User: The surface this antibody Fv covers on its target, a phage head-tail connector protein from Coriobacteriales, is made of helices and the loops beside them, with acidic and greasy residues intermixed. The sequence shown may be one domain of the protein.
Target: MALLDEVRSAVRVSDGYYDPELKTLIDAALFDMQNKGVLKEFIGDDENSYPAIVKQAIVLFAKANFGLDNDEADRFMRTYNVIVCSLLNGTGGIAGVGK
Starting heavy chain (HC) and light chain (LC): VH: QVQLVQSGAEVKKPGSSVKVSCKASGGDLYGLAIGWVRQAPGQGLEWVGSVIVIYGTTNYARKFQGRVTITADKSSNIAYMELTSLRFEDTAVYYCARAFGGGGGDDDSFNFSIMVVWGQGTTVTVSS VL: QSALTQPPSASGSPGQSVTISCTGTYNDIGGHDRVSWYQQHAGKVPKLMIFEVSKRPSGVPDRFSGSKSGNTASLTVSGLQAEDEADYYCSSVDSSLGEVVFGGGTKLTVL

The predicted pose of the binder on its target:
């Protein structure tokens, strides 16, 4: 299943009407993770190579930031940030640290 | 949730330029599209343009094409609207707003048309 | 001269219903569902009341409803209350230009 399809399902829309906004949010999540130091091998150009936990982070970021009704946005962003911290700690921390 | 806080009121002379800022707080700007809408005294709402922050892609109303520049700085969390060659008719309150909604149309253009979270407005007065 | 035509005023008594029209063309109303309505009290910022013709954001009372037929969108306010007195703007996208457009606004008076 394509990442956009997973995000669309997670924000509870059934057609492509909001795809431009959802694509923007996917790219914003990837930018945010890169900016925080997540290694490129986890968030690179090929979405089929993303670990399941990275896709979950993208879904949470989209749920927090999509649409008009964001009353759970803080909770989704806190869980997102926990996942990002886990990715940094589990991969040797800051991007470029190596082994 | 994201809140938008705009820069303070400005008094400008005809022929000059103004740059209004719109700072996101409580969230990051780069997941957003930002629209700009103005309202002259006693008049209705008028769309100026928008930017998709992560891509820097802009769309301007034809009335302002050539005089307006909309930008966003992802790292500082601030969007800007600059209007040049000011005229008396440009006297208005300028709002930034989070734009929401699908592009639902032409593949080659951005069209986030729903303005959901409005800044407090910035009064620009053009006076000699 | 607004792209979308609204009546300049509308009025009703408390408890009644009022409908505000917004007329455009196929390119901005008839051919797609990107129609929104905004409420603006005097001296305040606009507030989104309706989007995608008929959808309400969370927190907007269900006495506000939207519809469209042909090239005309409508906002209906039922059970009028004093706080409904405001300016109302329709908005859409001109699909030929890719621009957001607004109606000229309707001043709703509660008698």
């Amino acid at each position: 299943m394509a990442l956009l399809d997973e995000v669309r399902s997670a924000v509870r829309v059934s057609d492509g009407y909001y795809d431009p906004e959802l694509k923007t949010l996917i790219d914003a999540a990837l930018f945010d993770m890169q900016n925080k130091g997540v290694l490129k091998e986890f968030i690179g150009d090929d979405e089929n190579s993303y670990p399941a936990i990275v896709k979950q982070a993208i879904v949470l970021f989209a749920k927090a930031n999509f649409g008009l009704d964001n009353d759970e946005a803080d909770r989704f962003m806190r869980t997102y940030n926990v996942i990002v911290c886990s990715l940094l700690n589990g991969t040797g921390g800051i991007a470029g640290v190596g082994k | 949730q994201v809140q938008l806080v705009q820069s303070g009121a400005e008094v400008k002379k005809p022929g000059s330029s103004v740059k209004v800022s719109c700072k996101a707080s409580g969230g990051d700007l780069y997941g957003l599209a930002i629209g700009w809408v103005r309202q002259a005294p006693g008049q209705g709402l008028e769309w100026v343009g928008s930017v998709i922050v992560i891509y820097g892609t802009t769309n301007y109303a034809r009335k302002f094409q050539g005089r307006v520049t909309i930008t966003a700085d992802k790292s500082s969390n601030i969007a800007y609207m600059e209007l040049t060659s000011l005229r008396f008719e440009d006297t208005a309150v300028y709002y930034c707003a989070r734009a929401f909604g699908g592009g639902g149309g032409d593949d080659d253009s951005f069209n986030f048309s729903i303005m959901v979270v409005w800044g407090q407005g910035t009064t620009v007065t053009v006076s000699s | 001269q607004s792209a979308l035509t609204q009546p300049p005023s509308a009025s009703g008594s408390p408890g009644q219903s009022v409908t505000i029209s917004c007329t455009g063309t196929y390119n901005d109303i008839g051919g797609h569902d990107r129609v929104s309505w905004y409420q603006q009290h005097a001296g305040k910022v606009p507030k989104l009341m309706i989007f995608e013709v008929s959808k309400r954001p969370s927190g907007v009372p269900d006495r506000f409803s939207g519809s469209k037929s042909g090239n005309t969108a409508s906002l209906t306010v039922s059970g009028l209350q004093a706080e409904d007195e405001a300016d109302y703007y329709c908005s859409s996208v001109d699909s030929s230009l890719g621009e957001v457009v607004f109606g000229g606004g309707t001043k709703l008076t509660v008698l």
What holds the two together at the start?

Reply: Numbering runs sequentially along each chain. HC Tyr30, Ile54 and Tyr55 lie along the target's helix around Thr24, Asp27, Ala28, Phe31 and Asp32. HC Arg98 pairs with the target's Glu21, while HC Phe100 sits among its Tyr18, Phe66, Gly67 and Leu68. LC residues border Tyr17, Tyr18 and Leu68. Structures and binding effects alike are computed by a model, not measured; whether any variant really binds is unknown.

User: HC Asp28 sits near the target's Asp32, a like charge. HC Ala99 has no steady contact, and HC Phe100 touches Tyr18, Glu21, Phe66, Gly67 and Leu68. Does HC D28L/A99G/F100M reduce how well the binder is predicted to hold the target?

Reply: No, the predicted hold is essentially unaffected, so the parent stays as it was. Leu28 now meets the target's Phe61, and Met100 keeps all of Phe100's neighbors. HC Phe112 loses its contact with Glu21, which may offset the relief of removing Asp28's charge.

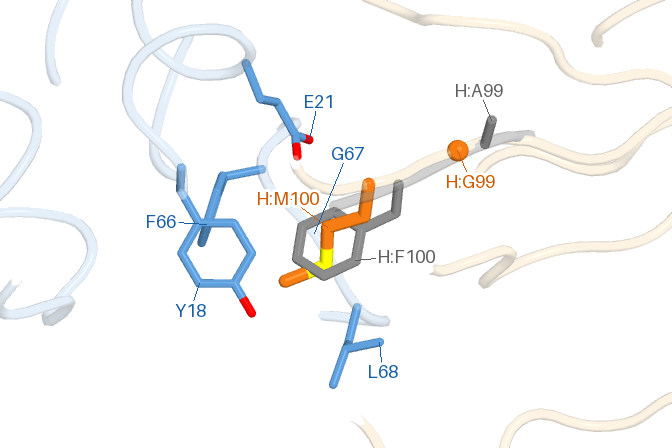
HC F100M and A99G, with old side chains in gray, new ones in orange, and the target's Tyr18, Glu21, Phe66, Gly67 and Leu68 in blue. The close-ups each come from a single predicted structure, whose polar contacts are dashed; the text follows the consensus of the predictions, so the two can differ.

User: HC Ile54 lies against the target's Thr24, Asp27, Ala28 and Phe31, and HC Phe100 is still in its pocket. Is HC I54D/F100L predicted to be deleterious to binding?

Reply: Yes, strongly deleterious by prediction, and the parent is kept. The model no longer finds a placement it trusts, so no new contacts can be read. Asp54 would put a negative charge beside Asp27 and greasy Phe31, a likely problem, though the two edits are not separated.

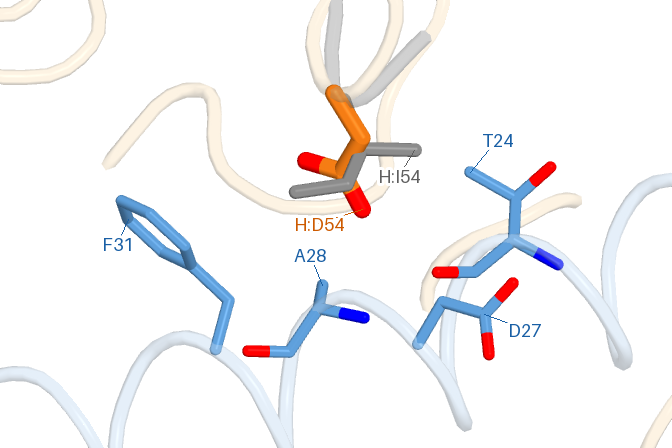
HC I54D laid onto the earlier design's pose, with the target's Thr24, Asp27, Ala28 and Phe31.

User: Now Asp28 and Phe100 change again, along with HC Gly101, whose backbone hydrogen-bonds to the target's Glu21. True or false: HC D28L/F100M/G101H strengthens predicted binding.

Reply: True, predicted binding improves, and all three edits enter the parent. Leu28 touches Asp32 and Phe61, while Met100 narrows its contacts to Gly67 and Leu68. His101 keeps the backbone bond and adds side-chain contact with Pro20 and Glu21. The first two edits were neutral alongside A99G, so His101 is a plausible contributor, but Ala99 also differs between those variants.

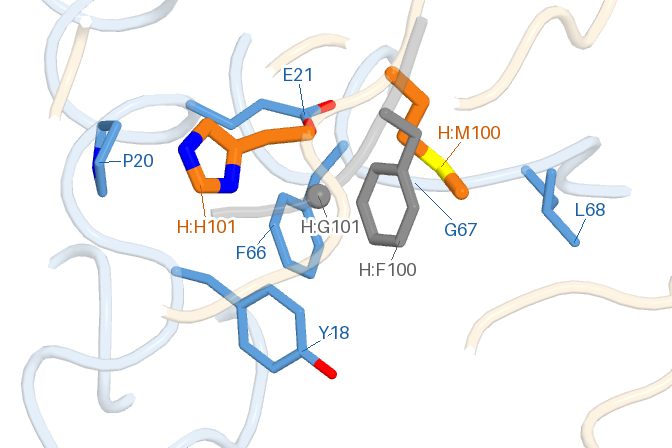
HC F100M and G101H, with the target's Tyr18, Pro20, Glu21, Phe66, Gly67 and Leu68.

User: HC Gly103 only grazes the target's Tyr17 and Tyr18, and LC Phe51 rests on Leu68. Does HC G103W/LC F51L reduce the predicted hold?

Reply: No, the predicted hold becomes firmer, and both edits are carried forward. Trp103 covers Tyr17 and Pro20, its side chain hydrogen-bonds to the backbone of Gly16, and its backbone bonds to that of Tyr17. LC Leu51 still meets Leu68. A broad aromatic side chain replacing none probably helps, though the pair was tried together.

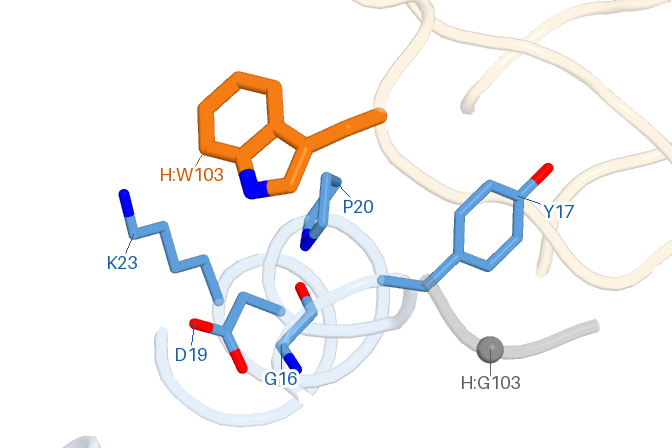
HC G103W, with the old binder laid onto the new pose and the target's Gly16, Tyr17, Asp19, Pro20 and Lys23.

User: HC Gly31 lies near the target's Thr24, Leu25 and Ala28, and HC Gly102 near Tyr17, Tyr18 and Pro20, both only lightly. Trp103 makes the contacts just described. Is HC G31A/G102D/W103F predicted to be deleterious?

Reply: Yes, severely so by prediction; the parent remains. Ala31 reaches Phe61 and Asn65, and Asp102 stays marginal near Tyr17. Phe103 still stacks against Tyr17 but loses Pro20 and both hydrogen bonds. Phenylalanine has no polar group to replace tryptophan's side-chain bond, a likely part of the cost.

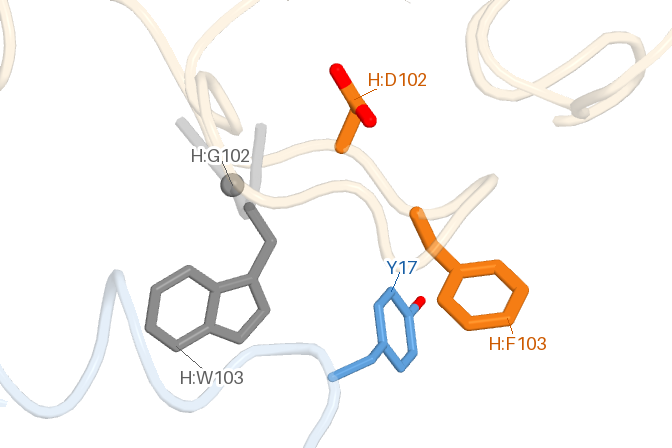
HC W103F and G102D, with the old binder laid onto the new pose and the target's Tyr17.

User: Leu28 now touches the target's Phe61. His101 lies against Pro20, Glu21 and Thr24, its side chain bonding to Thr24 and the backbone of Pro20, its own backbone to Glu21. True or false: HC L28D/H101G strengthens predicted binding.

Reply: False; predicted binding gets much weaker, and the parent is unchanged. Asp28 is again near like-charged Asp32, and Gly101 keeps only the backbone bond to Glu21. Lost side-chain contact and restored repulsion both fit the drop, but their shares are unknown.

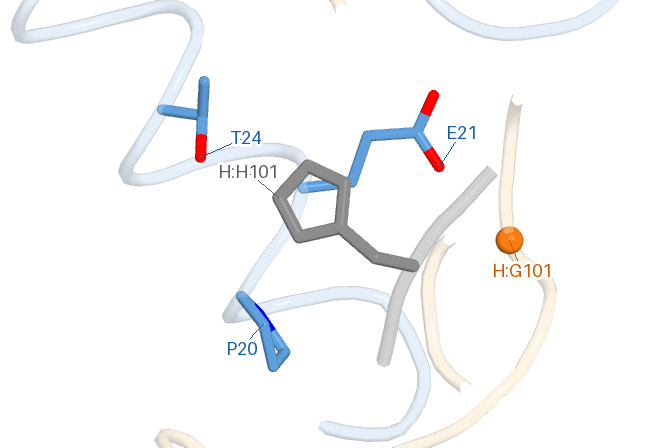
HC H101G, with the target's Pro20, Glu21 and Thr24.

User: With Leu28 on the target's Phe61 and Gly102 only skimming Tyr17, Tyr18 and Pro20, does HC L28V/G102K reduce the predicted hold?

Reply: Yes, the predicted hold is greatly reduced, so the parent stands. Val28 still reaches Phe61, and Lys102 gains contact with Tyr17 and Tyr18. Elsewhere, Met100 leaves Phe66, His101 leaves Thr24 and LC Arg34 leaves Tyr17. The new side chain at 102 may disturb its neighbors, but the contacts don't settle it.

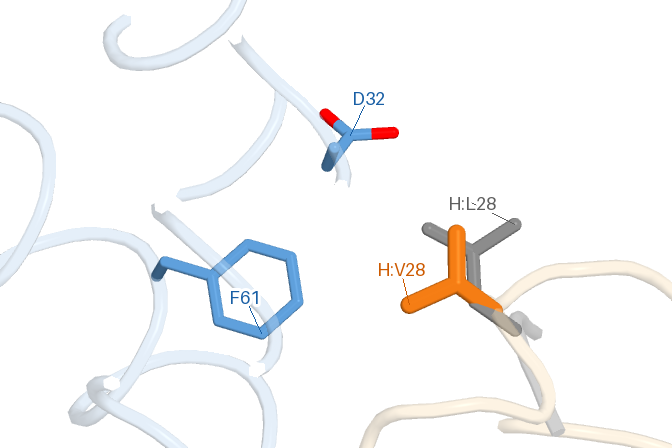
HC L28V, with the target's Asp32 and Phe61.

User: Met100 touches the target's Tyr18, Glu21, Phe66 and Gly67; Trp103 holds Gly16, Tyr17 and Pro20; HC Asn111 is just within reach of Tyr17. Is HC M100L/W103A/N111F predicted to be deleterious?

Reply: Yes, deleterious by prediction, and the parent is retained. Leu100 loses Phe66, Ala103 keeps only the backbone bond to Tyr17, and Phe111 finds no steady contact. Alanine is too small to replace tryptophan's coverage, which probably contributes.

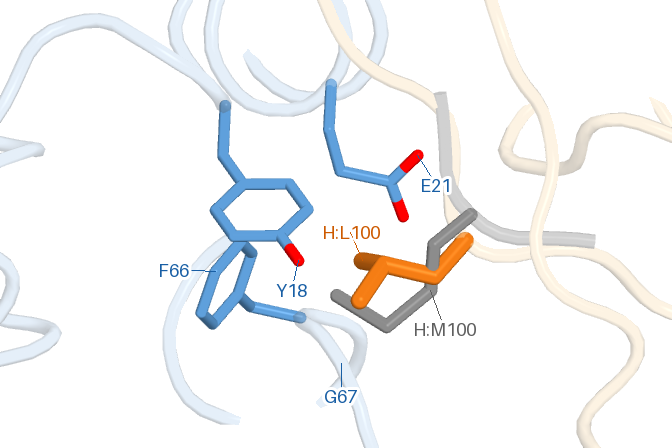
HC M100L, with the target's Tyr18, Glu21, Phe66 and Gly67.

User: HC Tyr30 lies on the target's Ala28, Phe31 and Asp32 and hydrogen-bonds to Asp32. LC Glu52 touches and hydrogen-bonds to Tyr18, and Trp103 is as before. True or false: HC Y30K/W103I/LC E52Q strengthens predicted binding.

Reply: False; predicted binding gets far weaker, and the parent stays. The model loses confidence in where the binder sits, so the fates of Lys30, Ile103 and LC Gln52 can't be read. Lysine lacks tyrosine's aromatic ring, a possible loss beside Phe31, but three edits are entangled.

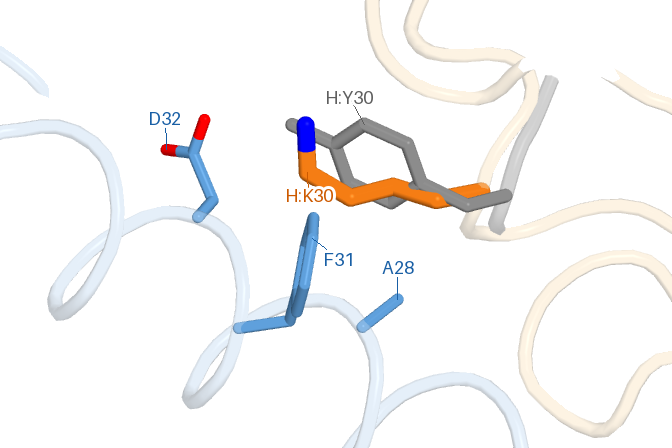
HC Y30K, with the target's Ala28, Phe31 and Asp32.

User: Leu28 is on the target's Phe61, and Gly102 remains lightly placed by Tyr17, Tyr18 and Pro20. Does HC L28N/G102L reduce the predicted hold?

Reply: Yes, the predicted hold is reduced; the parent is kept. Asn28 trades Phe61 for a hydrogen bond to Asp32. Leu102 touches Pro20 and Glu21, and its backbone bonds to Glu21. Yet Met100 leaves Tyr18 and HC Arg98 loses its bond to Gly67's backbone, so the local gains may come at the neighbors' expense.

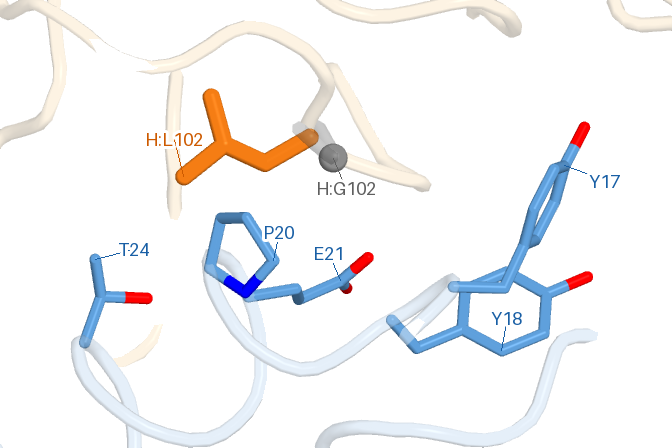
HC G102L, with the target's Tyr17, Tyr18, Pro20, Glu21 and Thr24.

User: His101 and Trp103 make their usual contacts, and LC Arg34 forms a salt bridge with the target's Asp15 and touches Tyr17. Is HC H101E/W103Y/LC R34V predicted to be deleterious?

Reply: Yes, strongly deleterious by prediction, leaving the parent as it is. Glu101 touches Tyr18, Pro20 and Glu21 but brings a like charge to Glu21. Tyr103 and LC Val34 are left with only slight contact at Tyr17. Added repulsion and a lost salt bridge both fit the result, without showing which matters more.

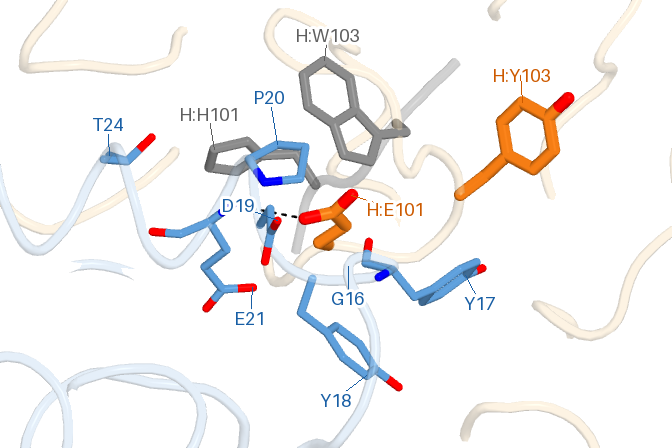
HC H101E and W103Y, with the target's Gly16, Tyr17, Tyr18, Asp19, Pro20, Glu21 and Thr24.

User: His101 alone changes this time, from the same contacts with the target's Pro20, Glu21 and Thr24. True or false: HC H101W strengthens predicted binding.

Reply: False; predicted binding gets weaker, and the parent holds. Trp101 still covers Pro20, Glu21 and Thr24 and keeps the backbone bond to Glu21, but the side-chain hydrogen bonds to Thr24 and Pro20's backbone are gone. Ile54, Tyr55 and HC Lys74 also lose contacts with the helix. Tryptophan's bulk may shift the fit; with a single edit, the loss belongs to this substitution.

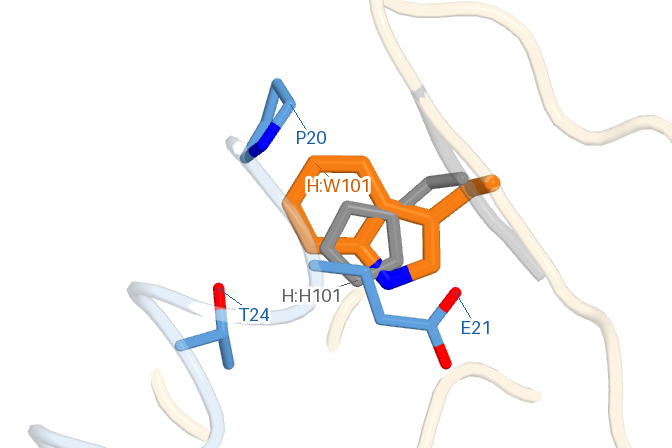
HC H101W, with the target's Pro20, Glu21 and Thr24.

User: Gly102 is still only near the target's Tyr17, Tyr18 and Pro20, while LC Pro57 rests on Leu68. Does HC G102Y/LC P57L reduce the predicted hold?

Reply: Yes, the predicted hold is reduced, and the parent is unchanged. Tyr102 meets Tyr18 and LC Leu57 still meets Leu68, but His101 loses Thr24. A large side chain at 102 may crowd that neighbor, though the LC edit could also contribute.

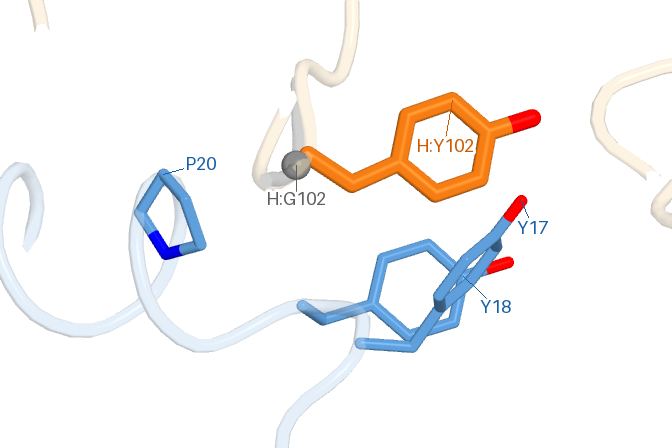
HC G102Y, with the target's Tyr17, Tyr18 and Pro20.

User: Tyr30 hydrogen-bonds to the target's Asp32. Tyr55 touches Thr24 and Asp27, hydrogen-bonding to Asp27 and Lys23's backbone. Is HC Y30R/Y55F predicted to be deleterious?

Reply: Yes, severely deleterious by prediction; the parent stays. Again the model gives no trustworthy placement, so Arg30 and Phe55 have no readable contacts. Phe55 lacks the hydroxyl that let tyrosine hydrogen-bond, a likely cost, but Arg30's share can't be separated.

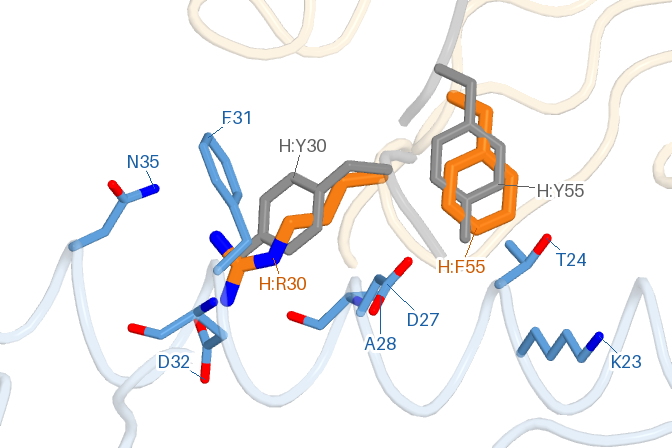
HC Y30R and Y55F laid onto the earlier design's pose, with the target's Lys23, Thr24, Asp27, Ala28, Phe31, Asp32 and Asn35.

User: Ile54, in the current parent, rests mainly on the target's Phe31. True or false: HC I54M strengthens predicted binding.

Reply: True, predicted binding improves, and I54M joins the parent. Met54 touches Asp27, Ala28 and Phe31. Its longer, flexible, greasy side chain probably covers more of the helix, and as the only edit it earns the predicted gain.

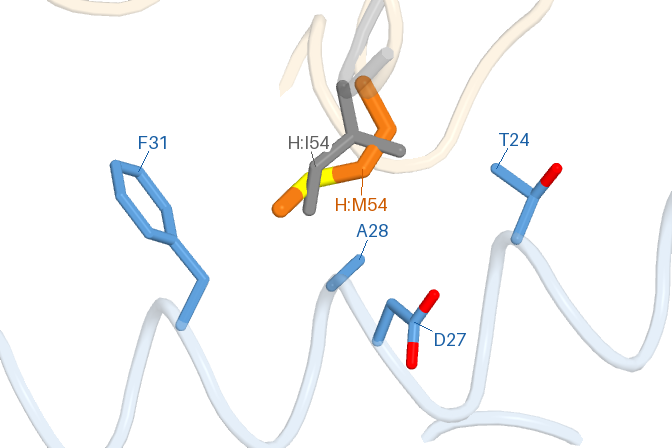
HC I54M, with the target's Thr24, Asp27, Ala28 and Phe31.

User: Which variant is the overall best, and what does it carry?

Reply: This last parent, predicted to bind far better than the start. It carries HC D28L/I54M/F100M/G101H/G103W and LC F51L.
Final heavy and light chains: VH: QVQLVQSGAEVKKPGSSVKVSCKASGGLLYGLAIGWVRQAPGQGLEWVGSVIVMYGTTNYARKFQGRVTITADKSSNIAYMELTSLRFEDTAVYYCARAMHGWGGDDDSFNFSIMVVWGQGTTVTVSS VL: QSALTQPPSASGSPGQSVTISCTGTYNDIGGHDRVSWYQQHAGKVPKLMILEVSKRPSGVPDRFSGSKSGNTASLTVSGLQAEDEADYYCSSVDSSLGEVVFGGGTKLTVL

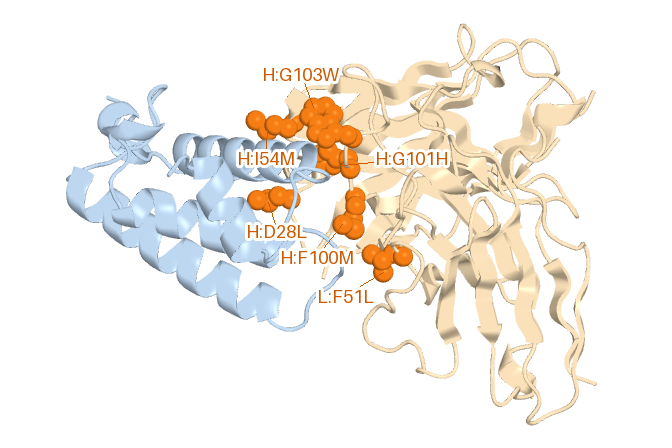
The whole final complex, with the target in pale blue, the binder in pale orange, and the side chains that differ from the start as orange spheres.

User: So what does this target want from a binder?

Reply: Along the helix, the predictions favor a flexible, greasy side chain at HC 54, where methionine alone brings a gain, and tyrosines at HC 30 and 55, which combine aromatic contact with hydrogen bonds to Asp32 and Asp27. Leucine at HC 28 suits Phe61 and avoids Asp32's repulsion, though its own share is never isolated.

Around Gly16 to Thr24, they favor histidine at HC 101, which is compact and polar; tryptophan there is worse on its own, and glycine and glutamate sit in losing combinations. Tryptophan fits HC 103, where Phe, Ala, Ile and Tyr all appear in weaker variants. HC 102 is best left as glycine: Asp, Lys, Leu and Tyr all fare worse, always with other edits.

Methionine at HC 100 and leucine at LC 51 suit the greasy patch by Phe66 and Leu68. LC Arg34, opposite Asp15, and LC Glu52, bonded to Tyr18, look worth keeping, though each was replaced only in combination. Above all, avoid adding negative charge near Glu21, Asp27 or Asp32, and don't judge an edit by new contacts alone: several variants gain some and are still predicted to bind worse.